Target, a tetratricopeptide repeat protein from Clostridium tyrobutyricum: MNNFDIGKCFFSLGNYQKAINCFKLVPDNFDKYNDSLYFRAFCLVKLNQSREALRILKTLLNAGYMGYNEDFSCFIYNIGFLYCKLGYIKKAYLYMKYALACDNNSLEFIPNMLKVENIVLGIHQNRQL

Starting nanobody, numbered sequentially rather than by an antibody scheme: QVQLQESGGGVVGPGGSLRLACAFSGRTFSNYEMAWFRQTPGEERDFVAAISWSGGITSYGDFVEGRFTITRDNAKNTVNLQMNFLKPEDTADYYCAAKRLLAFGSGYSYWGQGTQVTVSS

Predicted starting complex, target first:
């Protein structure tokens, strides 16, 4: 059982630090290496290290990563989620809109997208008074 | 769109067994964690069992006490709940639920209609 599979086991148990420790041992030439980075970013969010998690997701996006099991809309949504958590509301809105354009039936995305949209509309309405 | 269909509920005597099934459709099943919840009228939903997307990791509510087993079959897109040694306290509507793997800040967003389990003397 390789370090990616072991890391996924700790991830499923909610032991995010041990999961990260295993994912860090996955070689960069392993065919699931990018998946290991994606799982590691999720663990970092659970450990309140969202800035580092976003850095990882942006690196994956620039490398052409299509999400775990090709779930691209979820991957893009997660970038938007982290931008929102870090206070980059306009970028959060753009990424969340893109995720919904890729997958308009994703109920999981709608509450946070509406929250971000309301902030964007409120900023626009209140600007330059 | 994810659709969940429960089946296998019914009436059974104390100490009896039932096997619930949940059929998943509309998306890639291996991208979802699956769970069973139960609810009696006027009460909040209780967590019964969950199973990871690969089927390798399971968790159970404390009241299960080793009596229930959750399984999934990714080839058939089904989740099952084997319930043994049933007690009158297990009487409830049982709901199948799905949570998208790796979606930040989300919980169980998809629910079935429920299947009734009644344990009576």
């Amino acid at each position: 059982m390789n370090n990616f599979d072991i890391g996924k086991c700790f991830f499923s148990l909610g032991n995010y630090q041990k999961a990260i420790n295993c994912f860090k041992l996955v070689p960069d030439n392993f065919d699931k290496y990018n998946d290991s980075l994606y799982f590691r970013a999720f663990c970092l969010v659970k450990l309140n290290q969202s800035r580092e998690a976003l850095r990882i997701l942006k690196t994956l996006l620039n490398a052409g990563y299509m999400g775990y099991n090709e779930d691209f809309s979820c991957f893009i949504y997660n970038i938007g989620f982290l931008y929102c958590k870090l206070g980059y509301i306009k970028k959060a809105y753009l990424y969340m809109k893109y995720a919904l354009a890729c997958d308009n039936n994703s109920l999981e995305f709608i509450p946070n997208m509406l929250k971000v949209e309301n902030i964007v509309l409120g900023i626009h309405q209140n600007r330059q008074l | 769109q994810v659709q969940l269909q429960e089946s296998g509920g019914g009436v059974v005597g104390p100490g009896g067994s039932l096997r619930l099934a949940c059929a998943f459709s509309g998306r890639t099943f291996s991208n979802y964690e699956m769970a069973w919840f139960r609810q009696t009228p006027g009460e909040e939903r209780d967590f019964v069992a969950a199973i990871s997307w690969s089927g390798g990791i399971t968790s159970y509510g404390d009241f299960v006490e080793g009596r229930f087993t959750i399984t999934r079959d990714n080839a058939k897109n089904t989740v099952n709940l084997q319930m043994n040694f049933l007690k009158p306290e297990d009487t409830a509507d049982y709901y199948c639920a799905a949570k998208r793997l790796l979606a930040f800040g989300s919980g169980y967003s998809y629910w079935g209609q429920g299947t009734q389990v009644t344990v009576s003397s």

The site combines a largely hydrophobic helical surface (target Phe11, Tyr38, Phe39, Phe42, Val45, Phe81 and Leu82) with loops carrying the acidic Asp71, Asp103 and Glu108. All structures and binding outcomes here are computed, not measured. Mutations always refer to the nanobody.

The first candidate is Tyr32→His/Arg100→His/Phe104→Asn. Tyr32 grazes target Glu108, Arg100 forms salt bridges with all three acids, and Phe104 lies against target Phe42, Val45, Phe81 and Leu82. Predicted binding deteriorates sharply versus the start. The model cannot place this variant reliably; losing both charge pairing and hydrophobic bulk may be responsible.

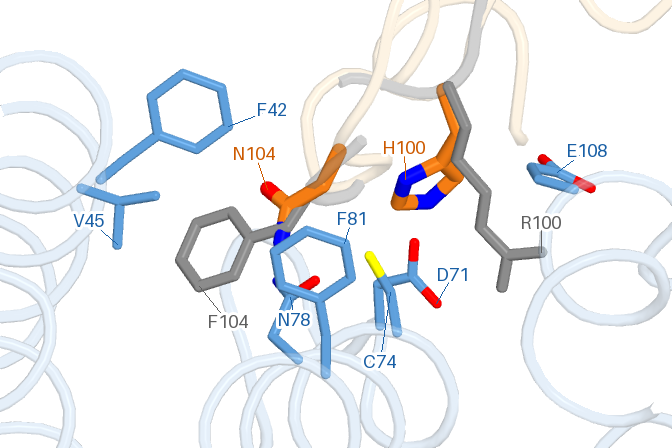
Phe104→Asn and Arg100→His overlaid on the starting pose near target Phe42, Asp71 and Glu108, with old side chains gray, new ones orange and target residues blue. These views use one predicted model apiece and draw its polar contacts as dashes; the text follows the consensus of the predictions, so the two can differ.

Next is Asn31→Arg/Leu102→Phe/Tyr110→Gln. Asn31 hydrogen-bonds to target Asn69, Leu102 nestles among target Phe11, Tyr38, Phe39, Phe42 and Tyr68, and Tyr110 engages target Leu107 and Glu108. The combination is predicted to make a looser binder than the start. Arg31 gains a salt bridge to target Asp71 and Phe102 keeps the same neighbors, while Gln110 loses the bond to Leu107's backbone. No single culprit stands out.

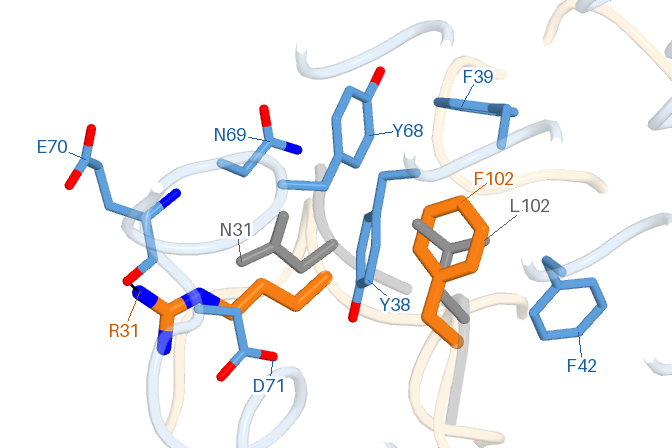
Leu102→Phe and Asn31→Arg, with target Tyr38, Phe42, Asn69 and Asp71.

In Ser52→Ala/Ala103→Pro, both original residues touch the target only lightly, Ser52 at Ser12 and Ala103 around Cys74 and Glu108. Once these mutations are introduced, the modelled interaction weakens. Ala52 remains peripheral, and Pro103 actually adds packing against target Cys74, Tyr77, Glu108 and Phe109. Proline might strain CDR3, but the pair is not separated.

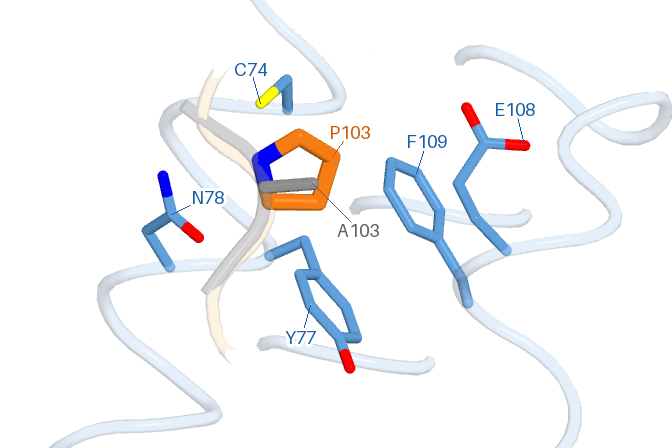
Ala103→Pro, with target Cys74, Tyr77, Glu108 and Phe109.

Arg100→Asp/Leu102→Ser/Ala103→Leu changes the salt-bridging arginine, the leucine among the aromatics and its lightly touching neighbor. Computed binding falls far below that of the start. No dependable complex emerges. Aspartate would face like charges, and serine would probably leave the aromatic pocket underfilled.

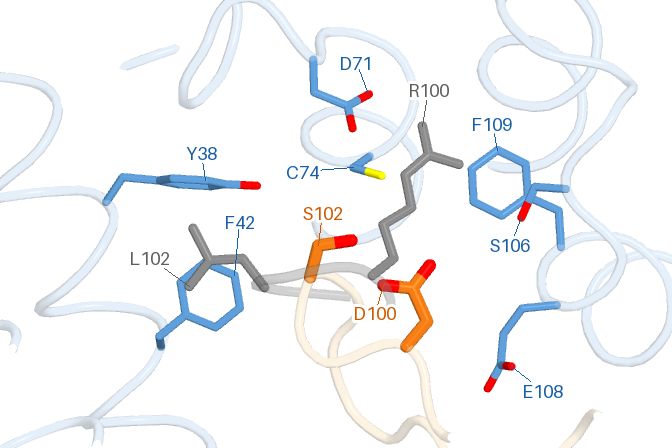
Leu102→Ser and Arg100→Asp, with target Tyr38, Phe42, Asp71 and Glu108.

Asn31→Tyr/Ser109→Val replaces the partner of target Asn69 and a serine that skims target Leu107 and Glu108. This is predicted to give a tighter binder, which becomes the current lead. Tyr31 rests on target Glu70 and Asp71, bonding to Glu70's backbone, and Val109 packs against Leu107 and Glu108. Either added surface could help, even though the nanobody's Trp53 loses target Phe11 and Phe39.

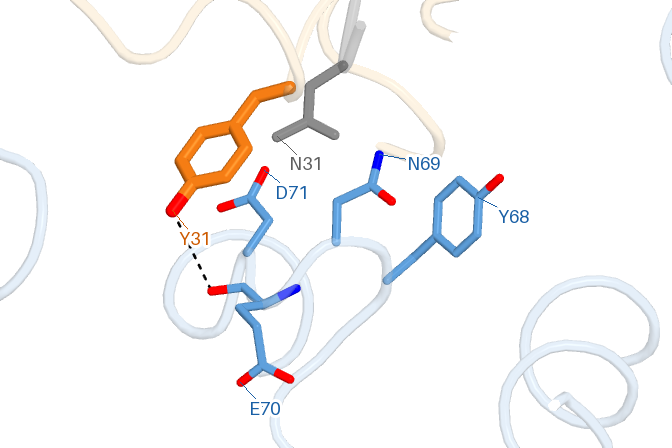
Asn31→Tyr, with target Asn69, Glu70 and Asp71.

Arg27→Lys/Tyr31→Asn/Phe104→Leu alters a salt bridge to target Asp103, undoes the new tyrosine and shrinks the ring beside target Phe42 and Phe81. With these in place, the modelled interaction strengthens, and this becomes the current lead. Lys27 keeps the salt bridge and bonds to target Ser106, Asn31 returns to target Asn69, and the nanobody's Trp53 regains Phe11 and Phe39. Leu104 covers nearly the same patch, with the same backbone bonds to target Tyr77 and Asn78. It may fit more comfortably, though the credit cannot be divided.

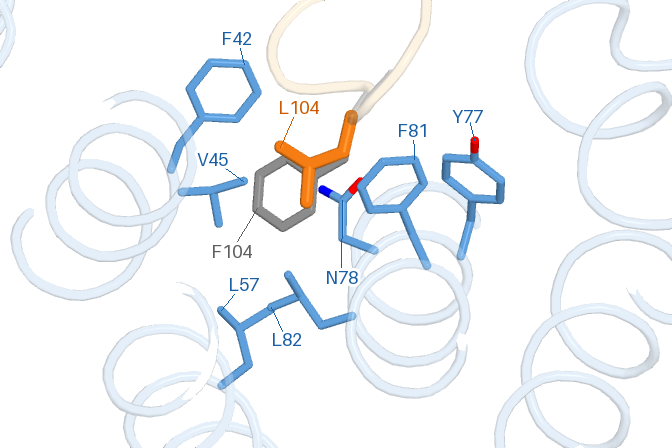
Phe104→Leu, with target Phe42, Val45, Phe81 and Leu82.

Tyr110→Asn removes a ring that lies on target Leu107 and Glu108 and hydrogen-bonds to both. Predicted binding holds steady versus the current lead, which stays. Asn110 keeps only the Glu108 bond, so the ring's packing seems dispensable.

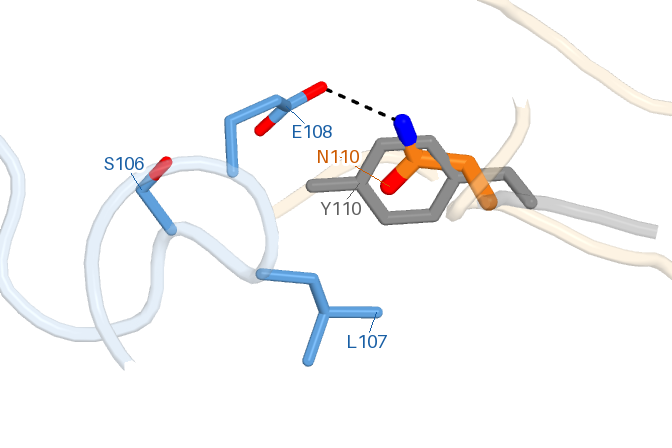
Tyr110→Asn, with target Ser106, Leu107 and Glu108.

Lys27→Arg/Arg100→Asn/Leu104→Phe restores two starting residues, at target Asp103 and the hydrophobic patch, and replaces the arginine among the acids. The model expects a looser binder than the current lead. Arg27 and Phe104 keep their predecessors' partners, but Asn100 reaches only target Glu108, and the nanobody's Leu102 loses target Phe11 and Tyr38. The missing salt bridges are a plausible cause, though the reversions may contribute.

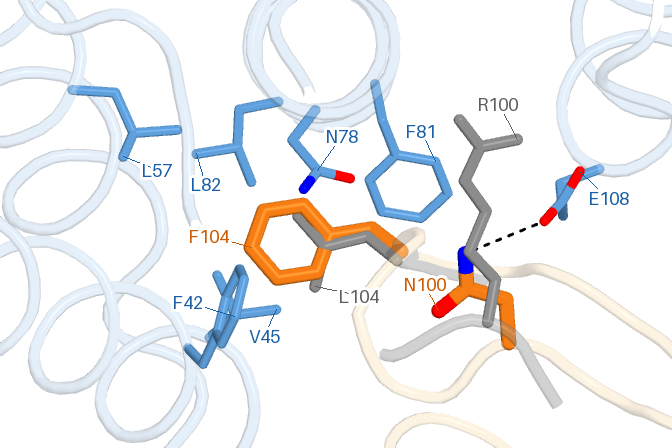
Leu104→Phe and Arg100→Asn, with target Phe42, Phe81 and Glu108.

Leu102→Ile swaps the residue in the aromatic pocket for its isomer. After this change, the computed interaction weakens. Ile102 misses target Phe11, and neighboring Leu101 comes off target Tyr68. Branching closer to the backbone apparently suits this pocket less well.

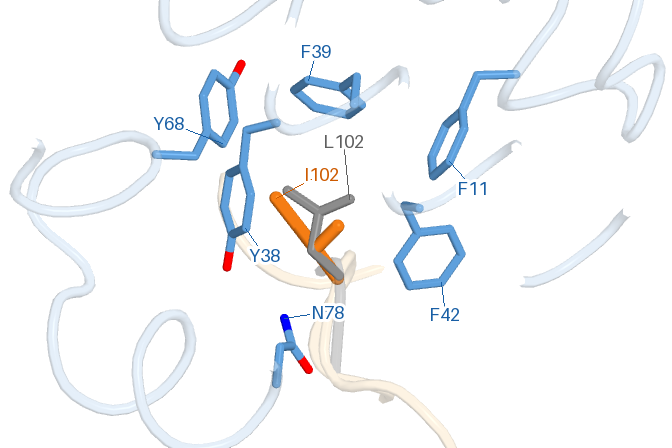
Leu102→Ile, with target Phe11, Tyr38, Phe39, Phe42 and Tyr68.

Ser30→Asn/Leu102→Arg/Ser106→Ala changes the same leucine, a serine brushing target Asn69 and another resting on target Glu108. Predicted binding deteriorates steeply versus the current lead. Of the target's aromatics, Arg102 retains only Phe39 and Phe42. Ala106 scarcely reaches Glu108, and the nanobody's Trp53 loses packing too. A charge in a hydrophobic pocket is the likeliest problem.

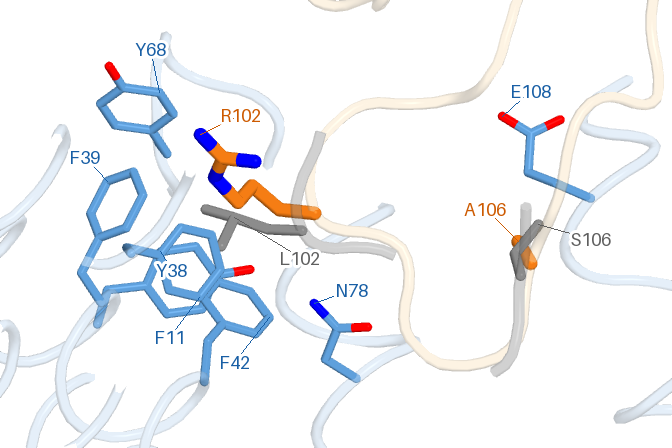
Leu102→Arg and Ser106→Ala, with target Phe39, Phe42 and Glu108.

Tyr32→Leu/Leu104→Tyr replaces a ring that just reaches target Glu108 and the leucine on the Phe42 and Phe81 patch. The pair is predicted to make a much looser binder than the current lead. Leu32 has no lasting target contact, while Tyr104 keeps all of leucine's partners. The contacts do not explain so large a drop.

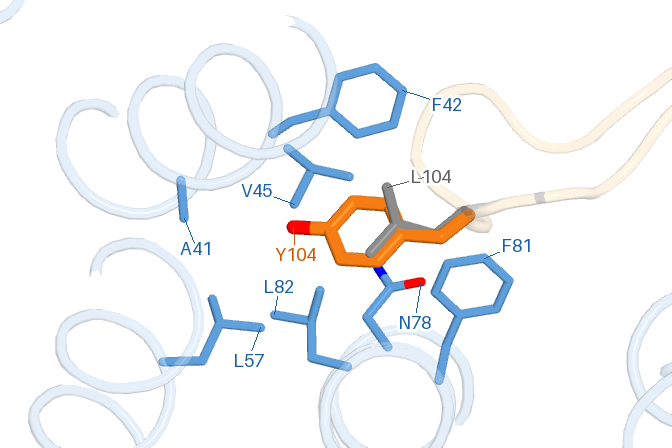
Leu104→Tyr, with target Phe42, Val45, Phe81 and Leu82.

Leu102→Tyr puts a ring where leucine sits among the target's aromatics. Once it is introduced, the modelled interaction weakens. Tyr102 loses target Tyr38, and the nanobody's Trp53 leaves target Lys8 and Phe11. The pocket seems to need a particular shape more than extra bulk.

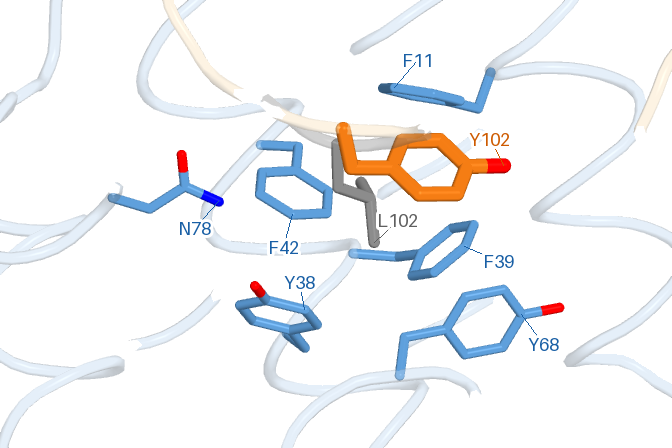
Leu102→Tyr, with target Phe11, Tyr38, Phe39, Phe42 and Tyr68.

Tyr32→Val/Leu104→Phe again changes the residues beside target Glu108 and on the hydrophobic patch. Computed binding drops far below that of the current lead. Val32 makes no stable contact, and Phe104 preserves the existing ones. Since earlier leads carried Phe104, I suspect the missing ring at 32, perhaps as a support for the loops, but neither mutation is isolated.

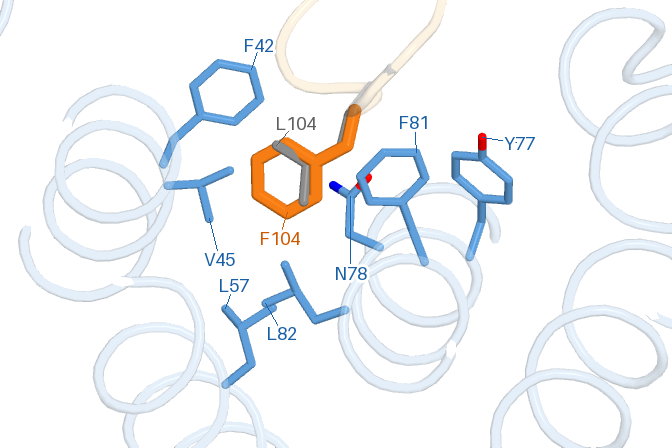
Leu104→Phe, with target Phe42, Val45, Phe81 and Leu82.

Ser52→Pro changes a CDR2 residue that only skims target Ser12. It is predicted to make a tighter binder and becomes the current lead. Pro52 itself touches no more than serine did. Elsewhere, the nanobody's Tyr32 gains a bond to target Glu108 and Asn31 settles on target Asp71, while Trp53 loses Phe11. The benefit may be indirect, through a stiffer loop.

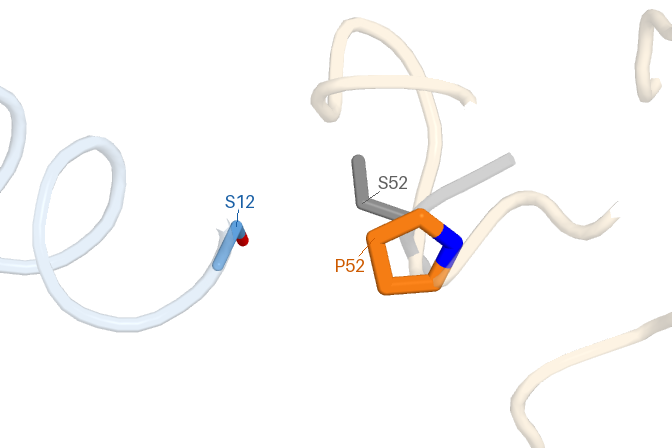
Ser52→Pro, with target Ser12.

Asn31→Tyr now comes alone, replacing the asparagine on target Asp71. The modelled interaction persists essentially unaltered, and the current lead stays. Tyr31 again engages target Glu70 and Asp71, while the nanobody's Trp53 loses target Lys8. This hints that Val109 drove the earlier gain, although the background differs.

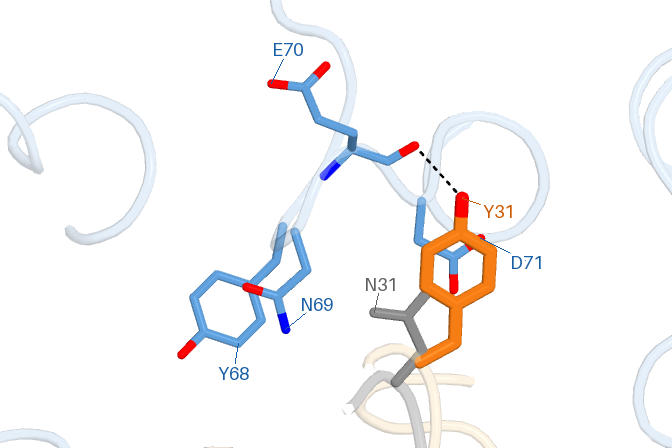
Asn31→Tyr, with target Tyr68, Asn69, Glu70 and Asp71.

Leu104→Gln puts a polar side chain where leucine covers target Phe42, Val45, Phe81 and Leu82. Predicted binding holds steady, so leucine is kept. Gln104 loses Val45 and Leu82 but retains the backbone bonds to target Tyr77 and Asn78. New bonds from the nanobody's Gly105 to target Asn112, and from its Ser106 to target Glu108, may compensate.

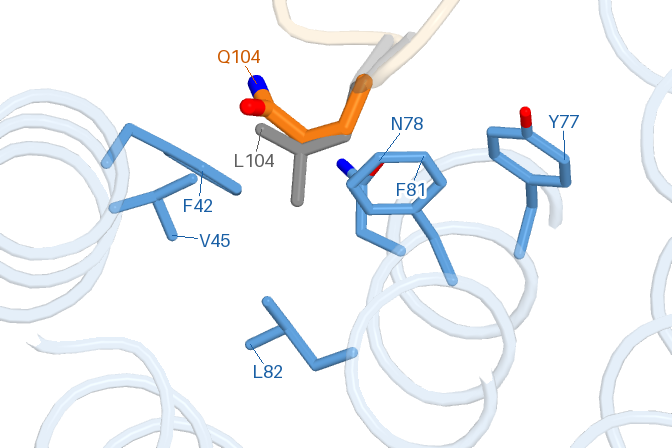
Leu104→Gln, with target Phe42, Tyr77, Asn78 and Phe81.

Tyr32→Phe deletes the hydroxyl bonded to target Glu108. The predicted binder is neither tighter nor looser than the current lead, so tyrosine remains. Phe32 only grazes Glu108. Given the leucine and valine candidates, the ring probably matters more than the hydrogen bond.

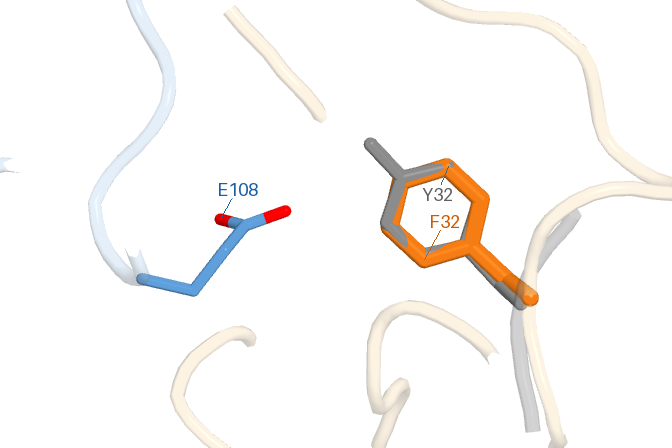
Tyr32→Phe, with target Glu108.

The best design carries Arg27→Lys/Ser52→Pro/Phe104→Leu/Ser109→Val and is predicted to bind far better than the start, with a confidently modelled interface: QVQLQESGGGVVGPGGSLRLACAFSGKTFSNYEMAWFRQTPGEERDFVAAIPWSGGITSYGDFVEGRFTITRDNAKNTVNLQMNFLKPEDTADYYCAAKRLLALGSGYVYWGQGTQVTVSS

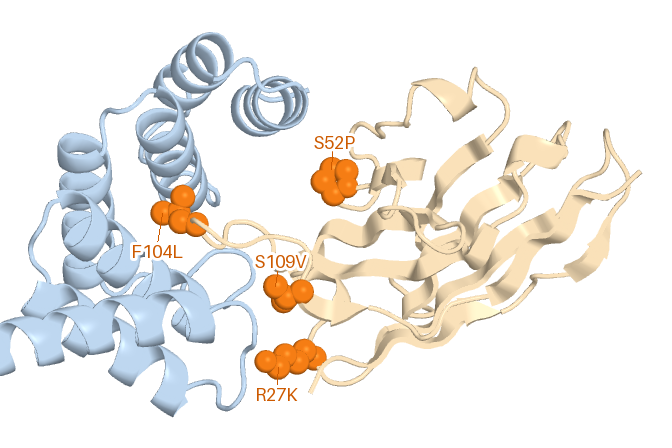
The whole final complex, with the target pale blue, the nanobody pale orange and side chains differing from the start as orange spheres.

The predictions favor an interface centered on CDR3. They point to arginine at nanobody position 100, facing target Asp71, Asp103 and Glu108, although it was only replaced alongside other mutations. In the aromatic pocket, they prefer leucine at 102 over isoleucine or tyrosine. Position 104 takes leucine or glutamine, with its backbone bonded to target Tyr77 and Asn78.

Around that core, they favor a positive residue at 27 near target Asp103, an aromatic ring at 32, proline at 52 and probably valine at 109 against target Leu107 and Glu108. Positions 31 and 110 accept either asparagine or tyrosine. The changes to avoid, on these predictions, are removing the charge at 100, reshaping or charging 102, and putting an aliphatic residue at 32.